# Mutating a minibinder against an Actinomadura MarR family protein

Our target was a MarR family protein from Actinomadura, or possibly one domain of it: MTLMRLLGRIMKAAKKHGGPGGPPELVQRARDAGLAPRHIPVMVTLAMFGSAAVGELAGRIGLEPATTSQLVGELQRAGLVTKEADERDRRRTVISVAAPWRPVVEEFARTKLTAARRTMDALTPVEREHFLRGLRLLAEAQDEVLAETPPADPPPCPLDPPA

We started from this 82-residue minibinder: GALDELRRAIENFDGSPSEALGVITSAFAQASPRDRRGVMRLAARLAEKVVRETTDPDEVVFFIEMYFFLLEIYEDLERWDD

This is the structural model for those sequences.
Amino acid sequence: MTLMRLLGRIMKAAKKHGGPGGPPELVQRARDAGLAPRHIPVMVTLAMFGSAAVGELAGRIGLEPATTSQLVGELQRAGLVTKEADERDRRRTVISVAAPWRPVVEEFARTKLTAARRTMDALTPVEREHFLRGLRLLAEAQDEVLAETPPADPPPCPLDPPA
Amino acid sequence: GALDELRRAIENFDGSPSEALGVITSAFAQASPRDRRGVMRLAARLAEKVVRETTDPDEVVFFIEMYFFLLEIYEDLERWDD
């Protein structure tokens, strides 16, 4: 099986269960609300690890708590997240994916993130390192080729600024 | 600066993928155009160390997703500066 055919299988599965930028309905809602790519790490963290306090989100993303709180507020105003009291400690507030979006996010996490987790679990530490290097080198080479012969309309990236 | 922060993180990595991600984020945000190639190389070394030394597959997947998103942003800025 050639590299091209294997990549085609991976892309076909991603198209069926949601693309690399996340569930299409969620991506469109974020664009309609004028949200920026910097909001995406918050949504990914909630998708992978569940509800979390702002401090926990900030720690995972590597941002200051005040910056993270601002992103959460913008996501809340867009209807993508909610603030809830923690059931274990009602003085504590946690951030969750908003109820209308929870099924879409859970399906994305179930299909895409489970495959990635099983892949990493099956690899030794050295194999994980080489896999990452291979992916990075492939991405860099692809970007270099595209810069030499750019497409007419490159596909939008969730992390790119809106047009 | 950004190069020194990455060098220290590589030398002192204690198995915290989230802390390493924060260092990469900060280095990408503050790197001068002159240092961008070096920042890319050191960030790649730190990322490879994180993935090699992290046992929890969920933490590895999260780190990889965030690292590649950061690379996309950083490469867009580099093209703009040229």

The site was largely helical. It offered hydrophobic side chains, including V44, M48, F49, M120 and L132, among many arginines. The binder laid helix 4 across the hydrophobic surface, while helix 3 met the target's R128, E129, L132, R133 and R136.

Every structure and outcome here came from a computational prediction, and real binding may differ. A script chose the mutations, making each mutant from the best design so far, the incumbent.

## A to D at position 29

The predicted consequence of A to D at position 29 was weakened binding. The binder's A29, in helix 2, had no stable contact with the target, and the mutant could not be placed reliably, so the contacts offered no explanation.

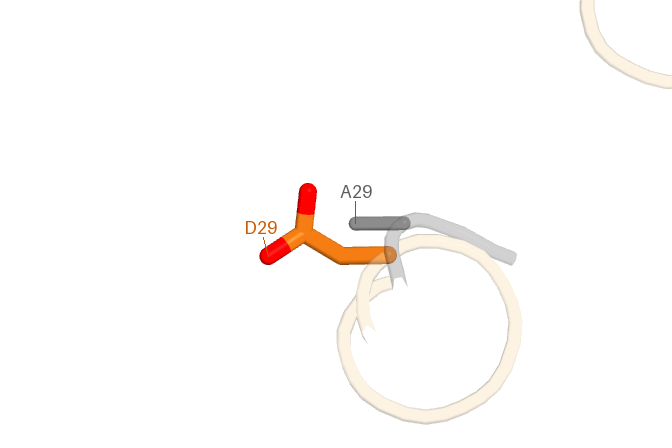
A to D at position 29 is overlaid on the earlier pose, old side chain gray and new orange; target residues, blue in other close-ups, are too distant to appear. These views use one predicted model apiece and draw its polar contacts as dashes; some don't hold up in repeat predictions, and the text doesn't count them.

## F to I at position 69

Following F to I at position 69, modelled affinity decreased relative to the incumbent. The ring on helix 4 had rested against the target's I40, and with isoleucine the binder's placement became uncertain. Perhaps the smaller, branched side chain fitted poorly among the neighbours it then had.

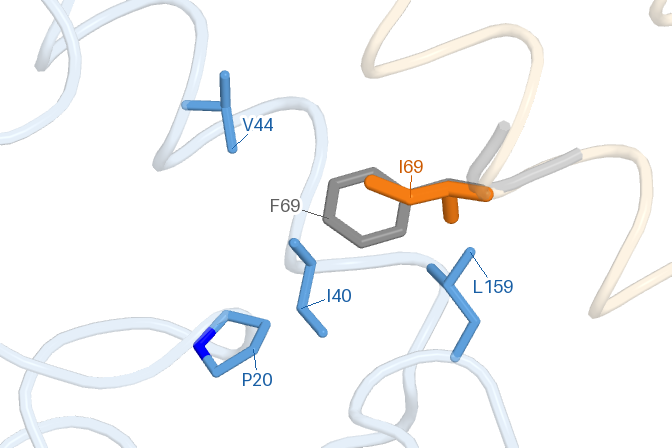
F to I at position 69 is overlaid on the earlier pose beside target P20, I40, V44 and L159.

## W to R at position 80

For W to R at position 80, the predicted outcome was a gain of affinity. Neither side chain, near the end of helix 4, held a steady target contact, so the benefit was probably indirect. Elsewhere, binder E65 gained a salt bridge to target K112, and binder S18 left target R60. This mutant became the incumbent.

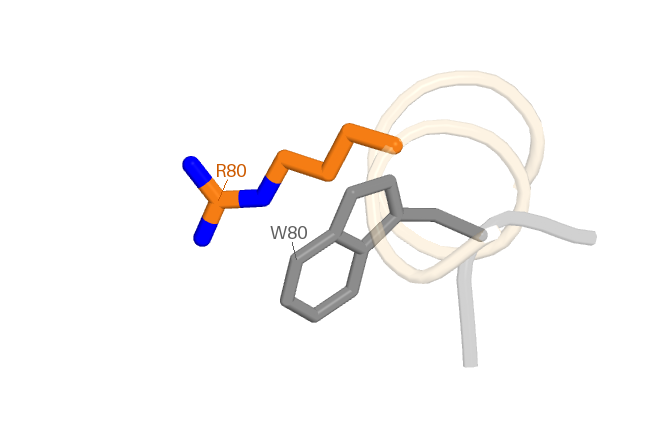
W to R at position 80 is shown with the old binder on the new pose and no target residue nearby.

## P to K at position 57

The model's guess was that P to K at position 57 weakened binding. Proline in helix 4 had touched the target's M120. Lysine instead formed a salt bridge with target D121, while binder D58 lost contact with target R117. The new charge pair apparently did not repay the lost packing.

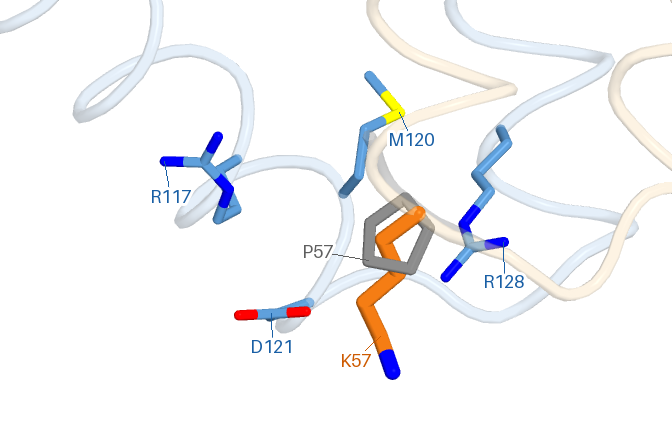
P to K at position 57 appears with target R117, M120, D121 and R128.

## P to V at position 57, E to I at 65, F to I at 69, I to G at 73

The computed consequence of these four helix 4 mutations was strengthened binding. V57 kept the contact with target M120 and added R117 and D121. I65 traded glutamate's contacts with target K112 and L113, including the salt bridge, for packing against V44. I69 kept target I40 but lost P41, and G73 gave up target R38.

A better hydrophobic match was plausible, though no single mutation could take the credit. Notice that isoleucine at 69 had been unfavourable alone. All four were carried forward.

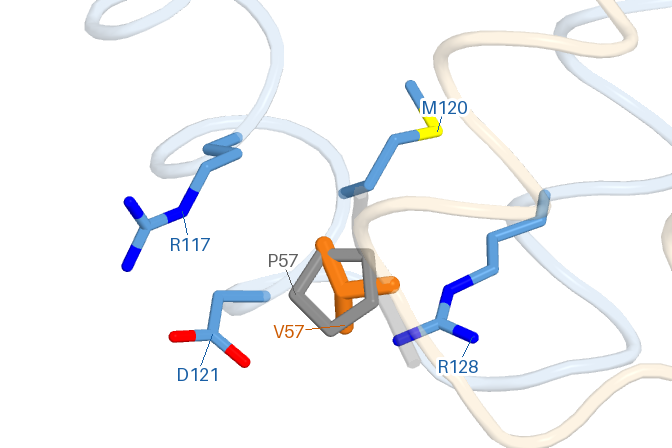
P to V at position 57 appears with target R117, M120, D121 and R128.

## E to Y at position 48, V to S at 51, M to R at 66, E to M at 75

After these mutations, predicted affinity fell far below the incumbent's, and no dependable pose emerged. E48 had formed salt bridges with target R133 and R136, V51 had nestled against target R128, E129 and L132, and M66 had covered target P41 and V44. Disturbing these probably outweighed any relief from removing E75's charge near target D143.

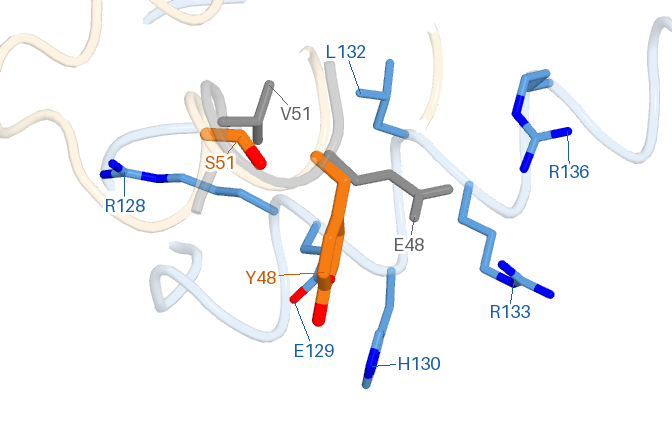
E to Y at position 48 and V to S at 51 are overlaid on the earlier pose near target R128, E129, L132, R133 and R136.

## I to S at position 69

For I to S at position 69, the prediction was essentially no change in affinity. Serine exchanged packing against target I40 for a hydrogen bond to the backbone of target P20. Binder helix 2 also gained contacts, while binder Y67 lost target L132. Gains and losses seemed to balance, and the incumbent kept isoleucine.

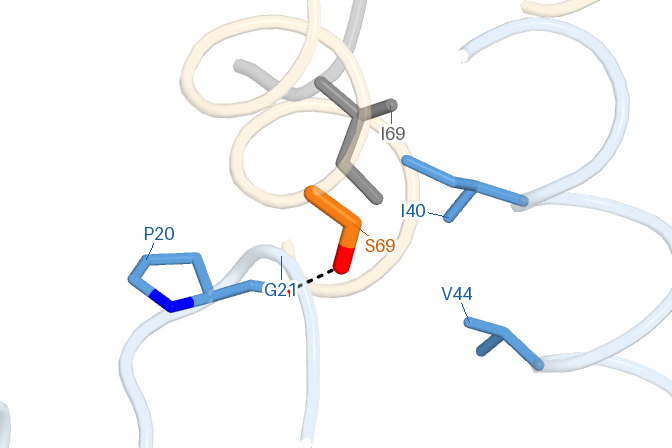
I to S at position 69 appears with target P20, G21, I40 and V44.

## V to W at position 51, T to D at 55, V to R at 60, G to W at 73

The model's guess was that this combination greatly weakened binding, and it found no convincing placement. V51 had sat against target R128, E129 and L132, and V60 against target M120. Loop residue T55 had only grazed target R128, and G73 had no steady partner. I suspected that bulk and charge fitted badly where the valines had been, but neither mutation was tested alone.

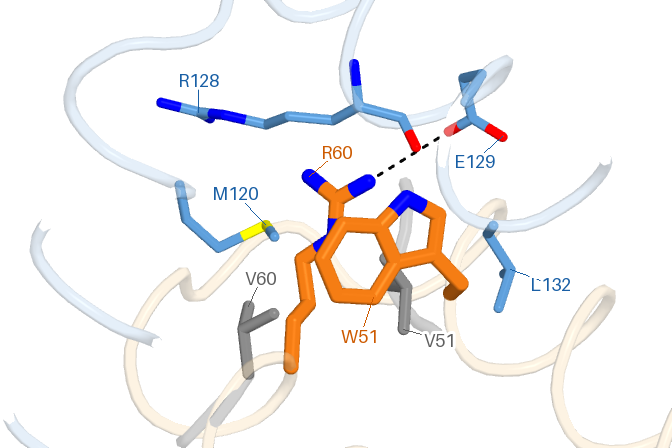
V to W at position 51 and V to R at 60 appear with target M120, R128, E129 and L132.

## A to T at position 47

The predicted consequence of A to T at position 47 was much weaker binding. Both side chains, on helix 3, merely brushed target L132. Yet binder Y67 lost its contact with that leucine, and binder F68 lost target R136. The branched threonine may have disturbed how helices 3 and 4 sat together.

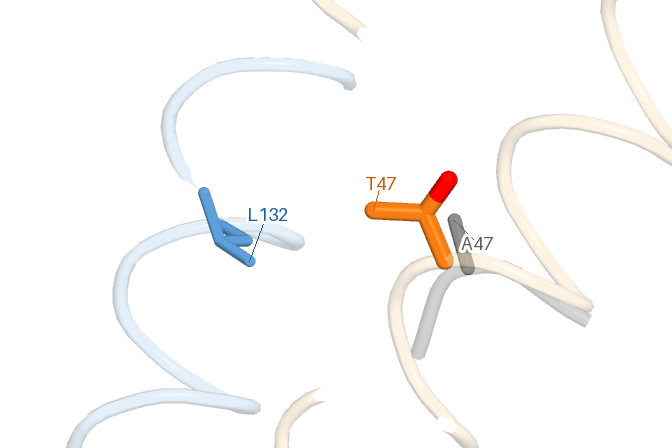
A to T at position 47 appears beside target L132.

## F to Q at position 62

Following F to Q at position 62, computed affinity decreased sharply. The ring on helix 4 had lain among the target's V44, T45, M48, F49 and R60, and with glutamine the pose became unreliable. A polar amide presumably could not replace a broad ring on this largely hydrophobic patch.

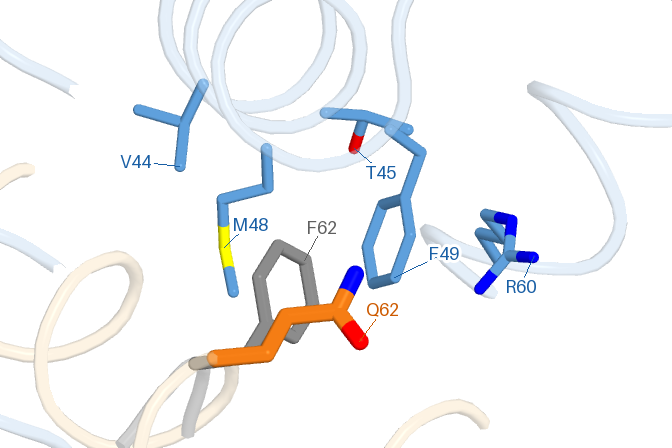
F to Q at position 62 appears with target V44, T45, M48, F49 and R60.

## A to I at position 47, V to W at 57, I to N at 64, M to K at 66

For this set, the predicted outcome was a large loss of affinity, with no trustworthy pose. A47 had lightly touched target L132, and V57 had met target R117, M120 and D121; both grew larger. I64 had covered target M120 and L132, and M66 target P41 and V44; both turned polar or charged. Crowding, lost hydrophobic packing or both could have been responsible.

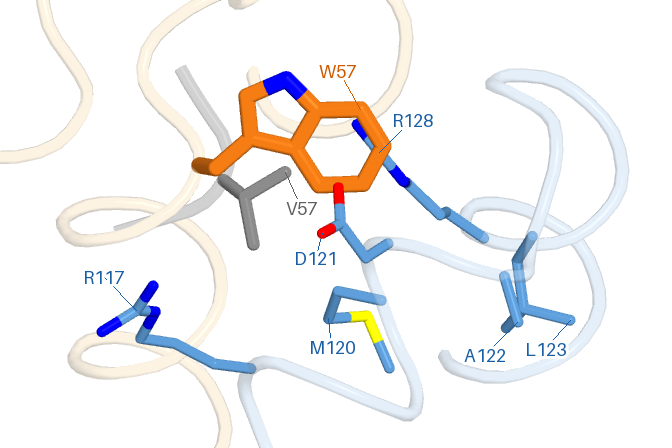
V to W at position 57 is overlaid on the earlier pose near target R117, M120, D121 and R128.

## S to N at position 18, A to R at 44, E to S at 48, F to Y at 62

The model's guess was that these mutations weakened binding severely, leaving the placement unresolved. S18 had hydrogen-bonded to the backbone of target G59 and R60, and F62 had occupied the patch around target M48. A44 and E48 had both met target R136, so adding a positive charge and removing a negative one there may have caused repulsion. The individual effects could not be separated.

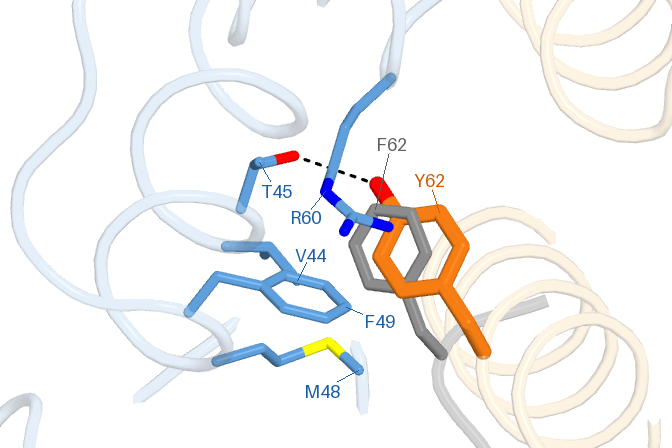
F to Y at position 62 appears with target V44, T45, M48, F49 and R60.

## S to E at position 26

The predicted consequence of S to E at position 26 was greatly strengthened binding. Serine on helix 2 had made no lasting contact, whereas glutamate formed a salt bridge with target R38 and leaned on target L63. Binder T25 and A29 also settled against R38, and binder E48 moved away from the like-charged target E129. The longer, acidic side chain seemed to fasten helix 2 to the target. This became the incumbent.

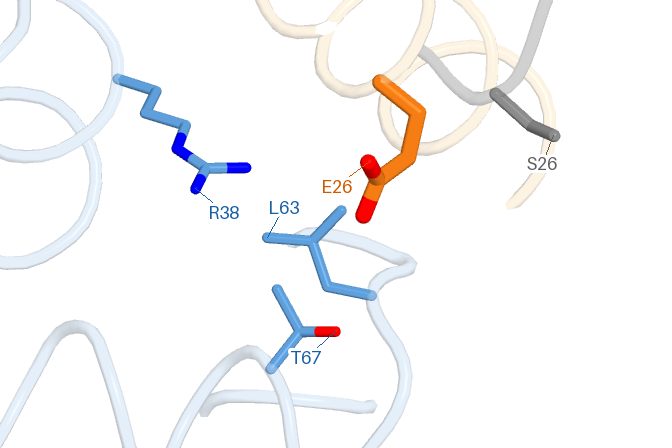
S to E at position 26 appears with target R38, L63 and T67.

## E to I at position 26, A to P at 29, R to K at 37, R to K at 45

After these mutations, modelled affinity dropped steeply against the incumbent. I26 still touched target L63 but lost the salt bridge to R38, and P29 lost alanine's contact with that arginine. On helix 3, position 37 stayed out of contact, and K45 lost a faint touch on target R136. The missing bridge and a proline within a helix were the likeliest causes.

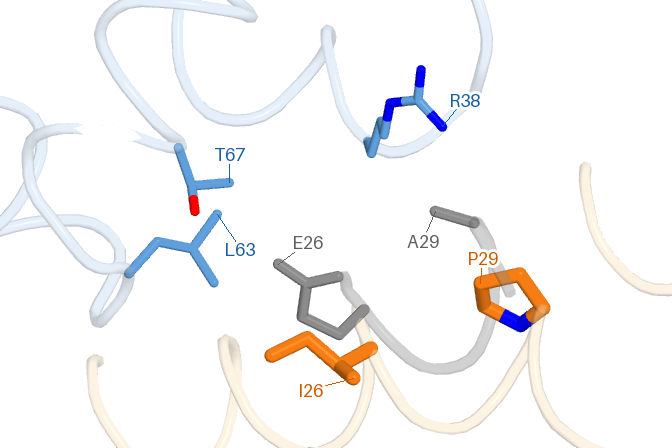
E to I at position 26 and A to P at 29 appear with target R38, L63 and T67.

## L to E at position 21, E to P at 26, G to Y at 73, L to V at 77

For these four, the predicted outcome was a large loss of affinity, and the binder's position was uncertain. L21 had rested on target I61, and E26 had paired with target R38. L77 had contacted target P37, which G73 only skimmed. Replacing a hydrophobic contact with a charge, and a salt bridge with proline, may have loosened helix 2, though the other mutations could have contributed.

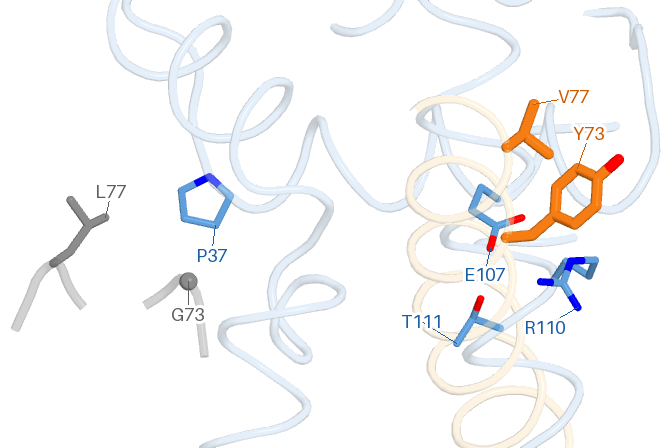
G to Y at position 73 and L to V at 77 are overlaid on the earlier pose near target P37, E107, R110 and T111.

## E to D at position 48

The model's guess was that E to D at position 48 weakened binding greatly. Aspartate kept the salt bridge to target R136, but lost glutamate's packing against target L132 and R133 and lay near the negative target E129. Binder R52, I65 and M66 also lost contacts. Charge alone was apparently insufficient without the reach of glutamate's extra methylene.

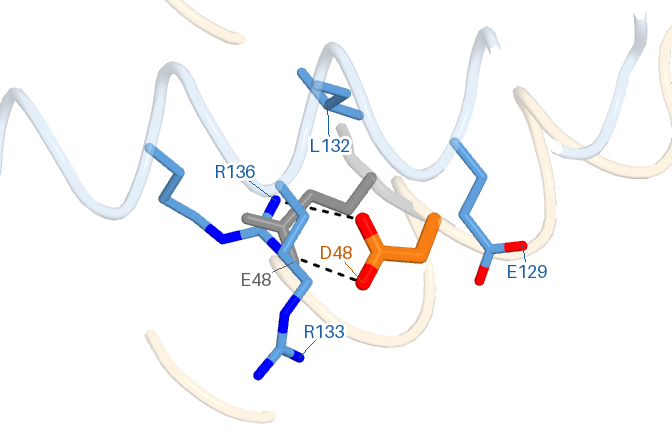
E to D at position 48 appears with target E129, L132, R133 and R136.

## A to D at position 29, in a new background

This time, the computed consequence of A to D at position 29 was roughly preserved binding. Alanine now touched target R38, and aspartate kept that contact and added a salt bridge. Meanwhile, binder I69 lost a backbone hydrogen bond to target P20. With binder E26 already paired to R38, another acid perhaps added little. The incumbent kept alanine.

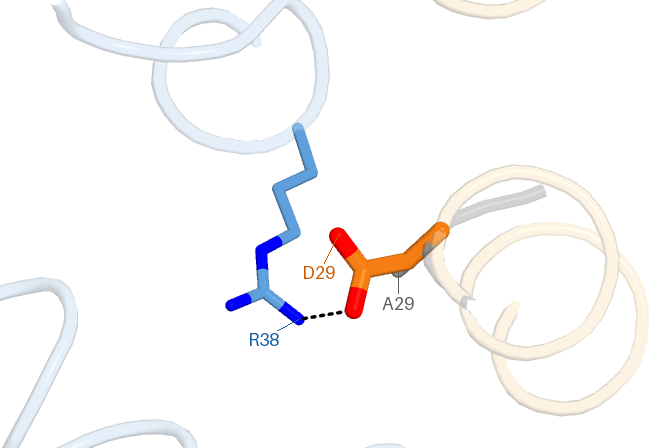
A to D at position 29 appears beside target R38.

## L to A at position 70

Following L to A at position 70, predicted affinity decreased. Leucine on helix 4 had pressed against target R38 and P41, and alanine reached neither. Binder S18 and T25 lost contacts too, suggesting that leucine also helped seat helix 2.

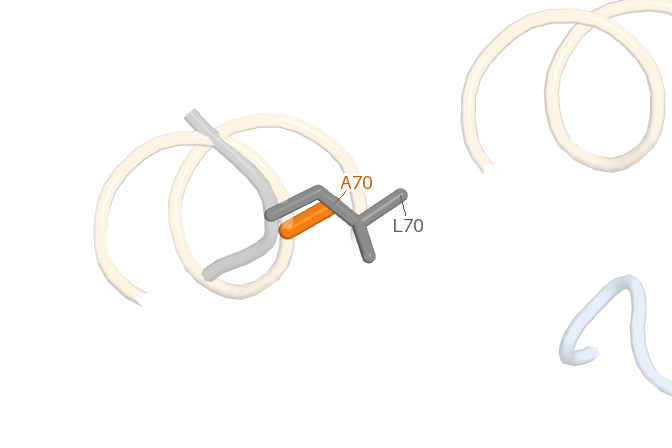
L to A at position 70 is shown with the old binder on the new pose and no target residue nearby.

## The resulting design and what the predictions favoured

The best design was the mutant that introduced S to E at position 26: GALDELRRAIENFDGSPSEALGVITEAFAQASPRDRRGVMRLAARLAEKVVRETTDVDEVVFFIIMYFILLEGYEDLERRDD

It also carried P to V at position 57, E to I at 65, F to I at 69, I to G at 73 and W to R at 80. Its interface was modelled with confidence, and its predicted binding was far stronger than the starting design's.

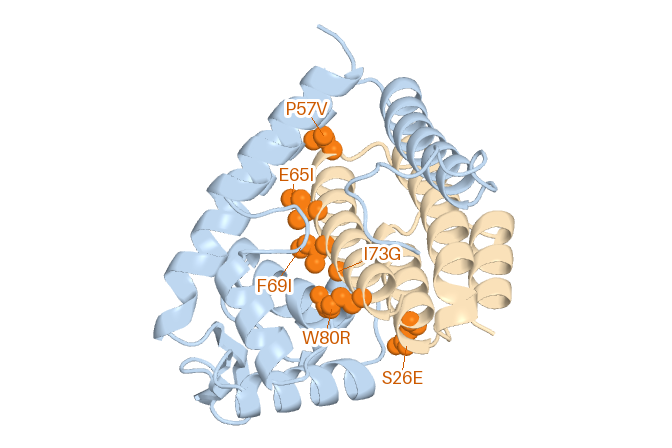
The final complex shows the target in pale blue and the binder in pale orange, with mutated side chains as orange spheres.

So what did this target want? The predictions favoured a hydrophobic face on binder helix 4, with an aromatic ring at 62 against target M48 and F49, and a leucine-sized side chain at 70. The binder's V57, V60, V61, I64, I65 and M66 completed that face, although their individual contributions were not isolated. Position 69 tolerated serine in place of isoleucine.

Around that face, the predictions favoured glutamates long enough to pack while pairing with arginines: binder E26 with target R38, and binder E48 with target R136. They also preferred a small alanine at 47.

They argued against shortening the side chain at 48 or 70, or placing threonine at 47, lysine at 57 or glutamine at 62. More tentatively, since these came in combinations, they disfavoured prolines in helix 2 and extra bulk or charge at the binder's hydrophobic contacts.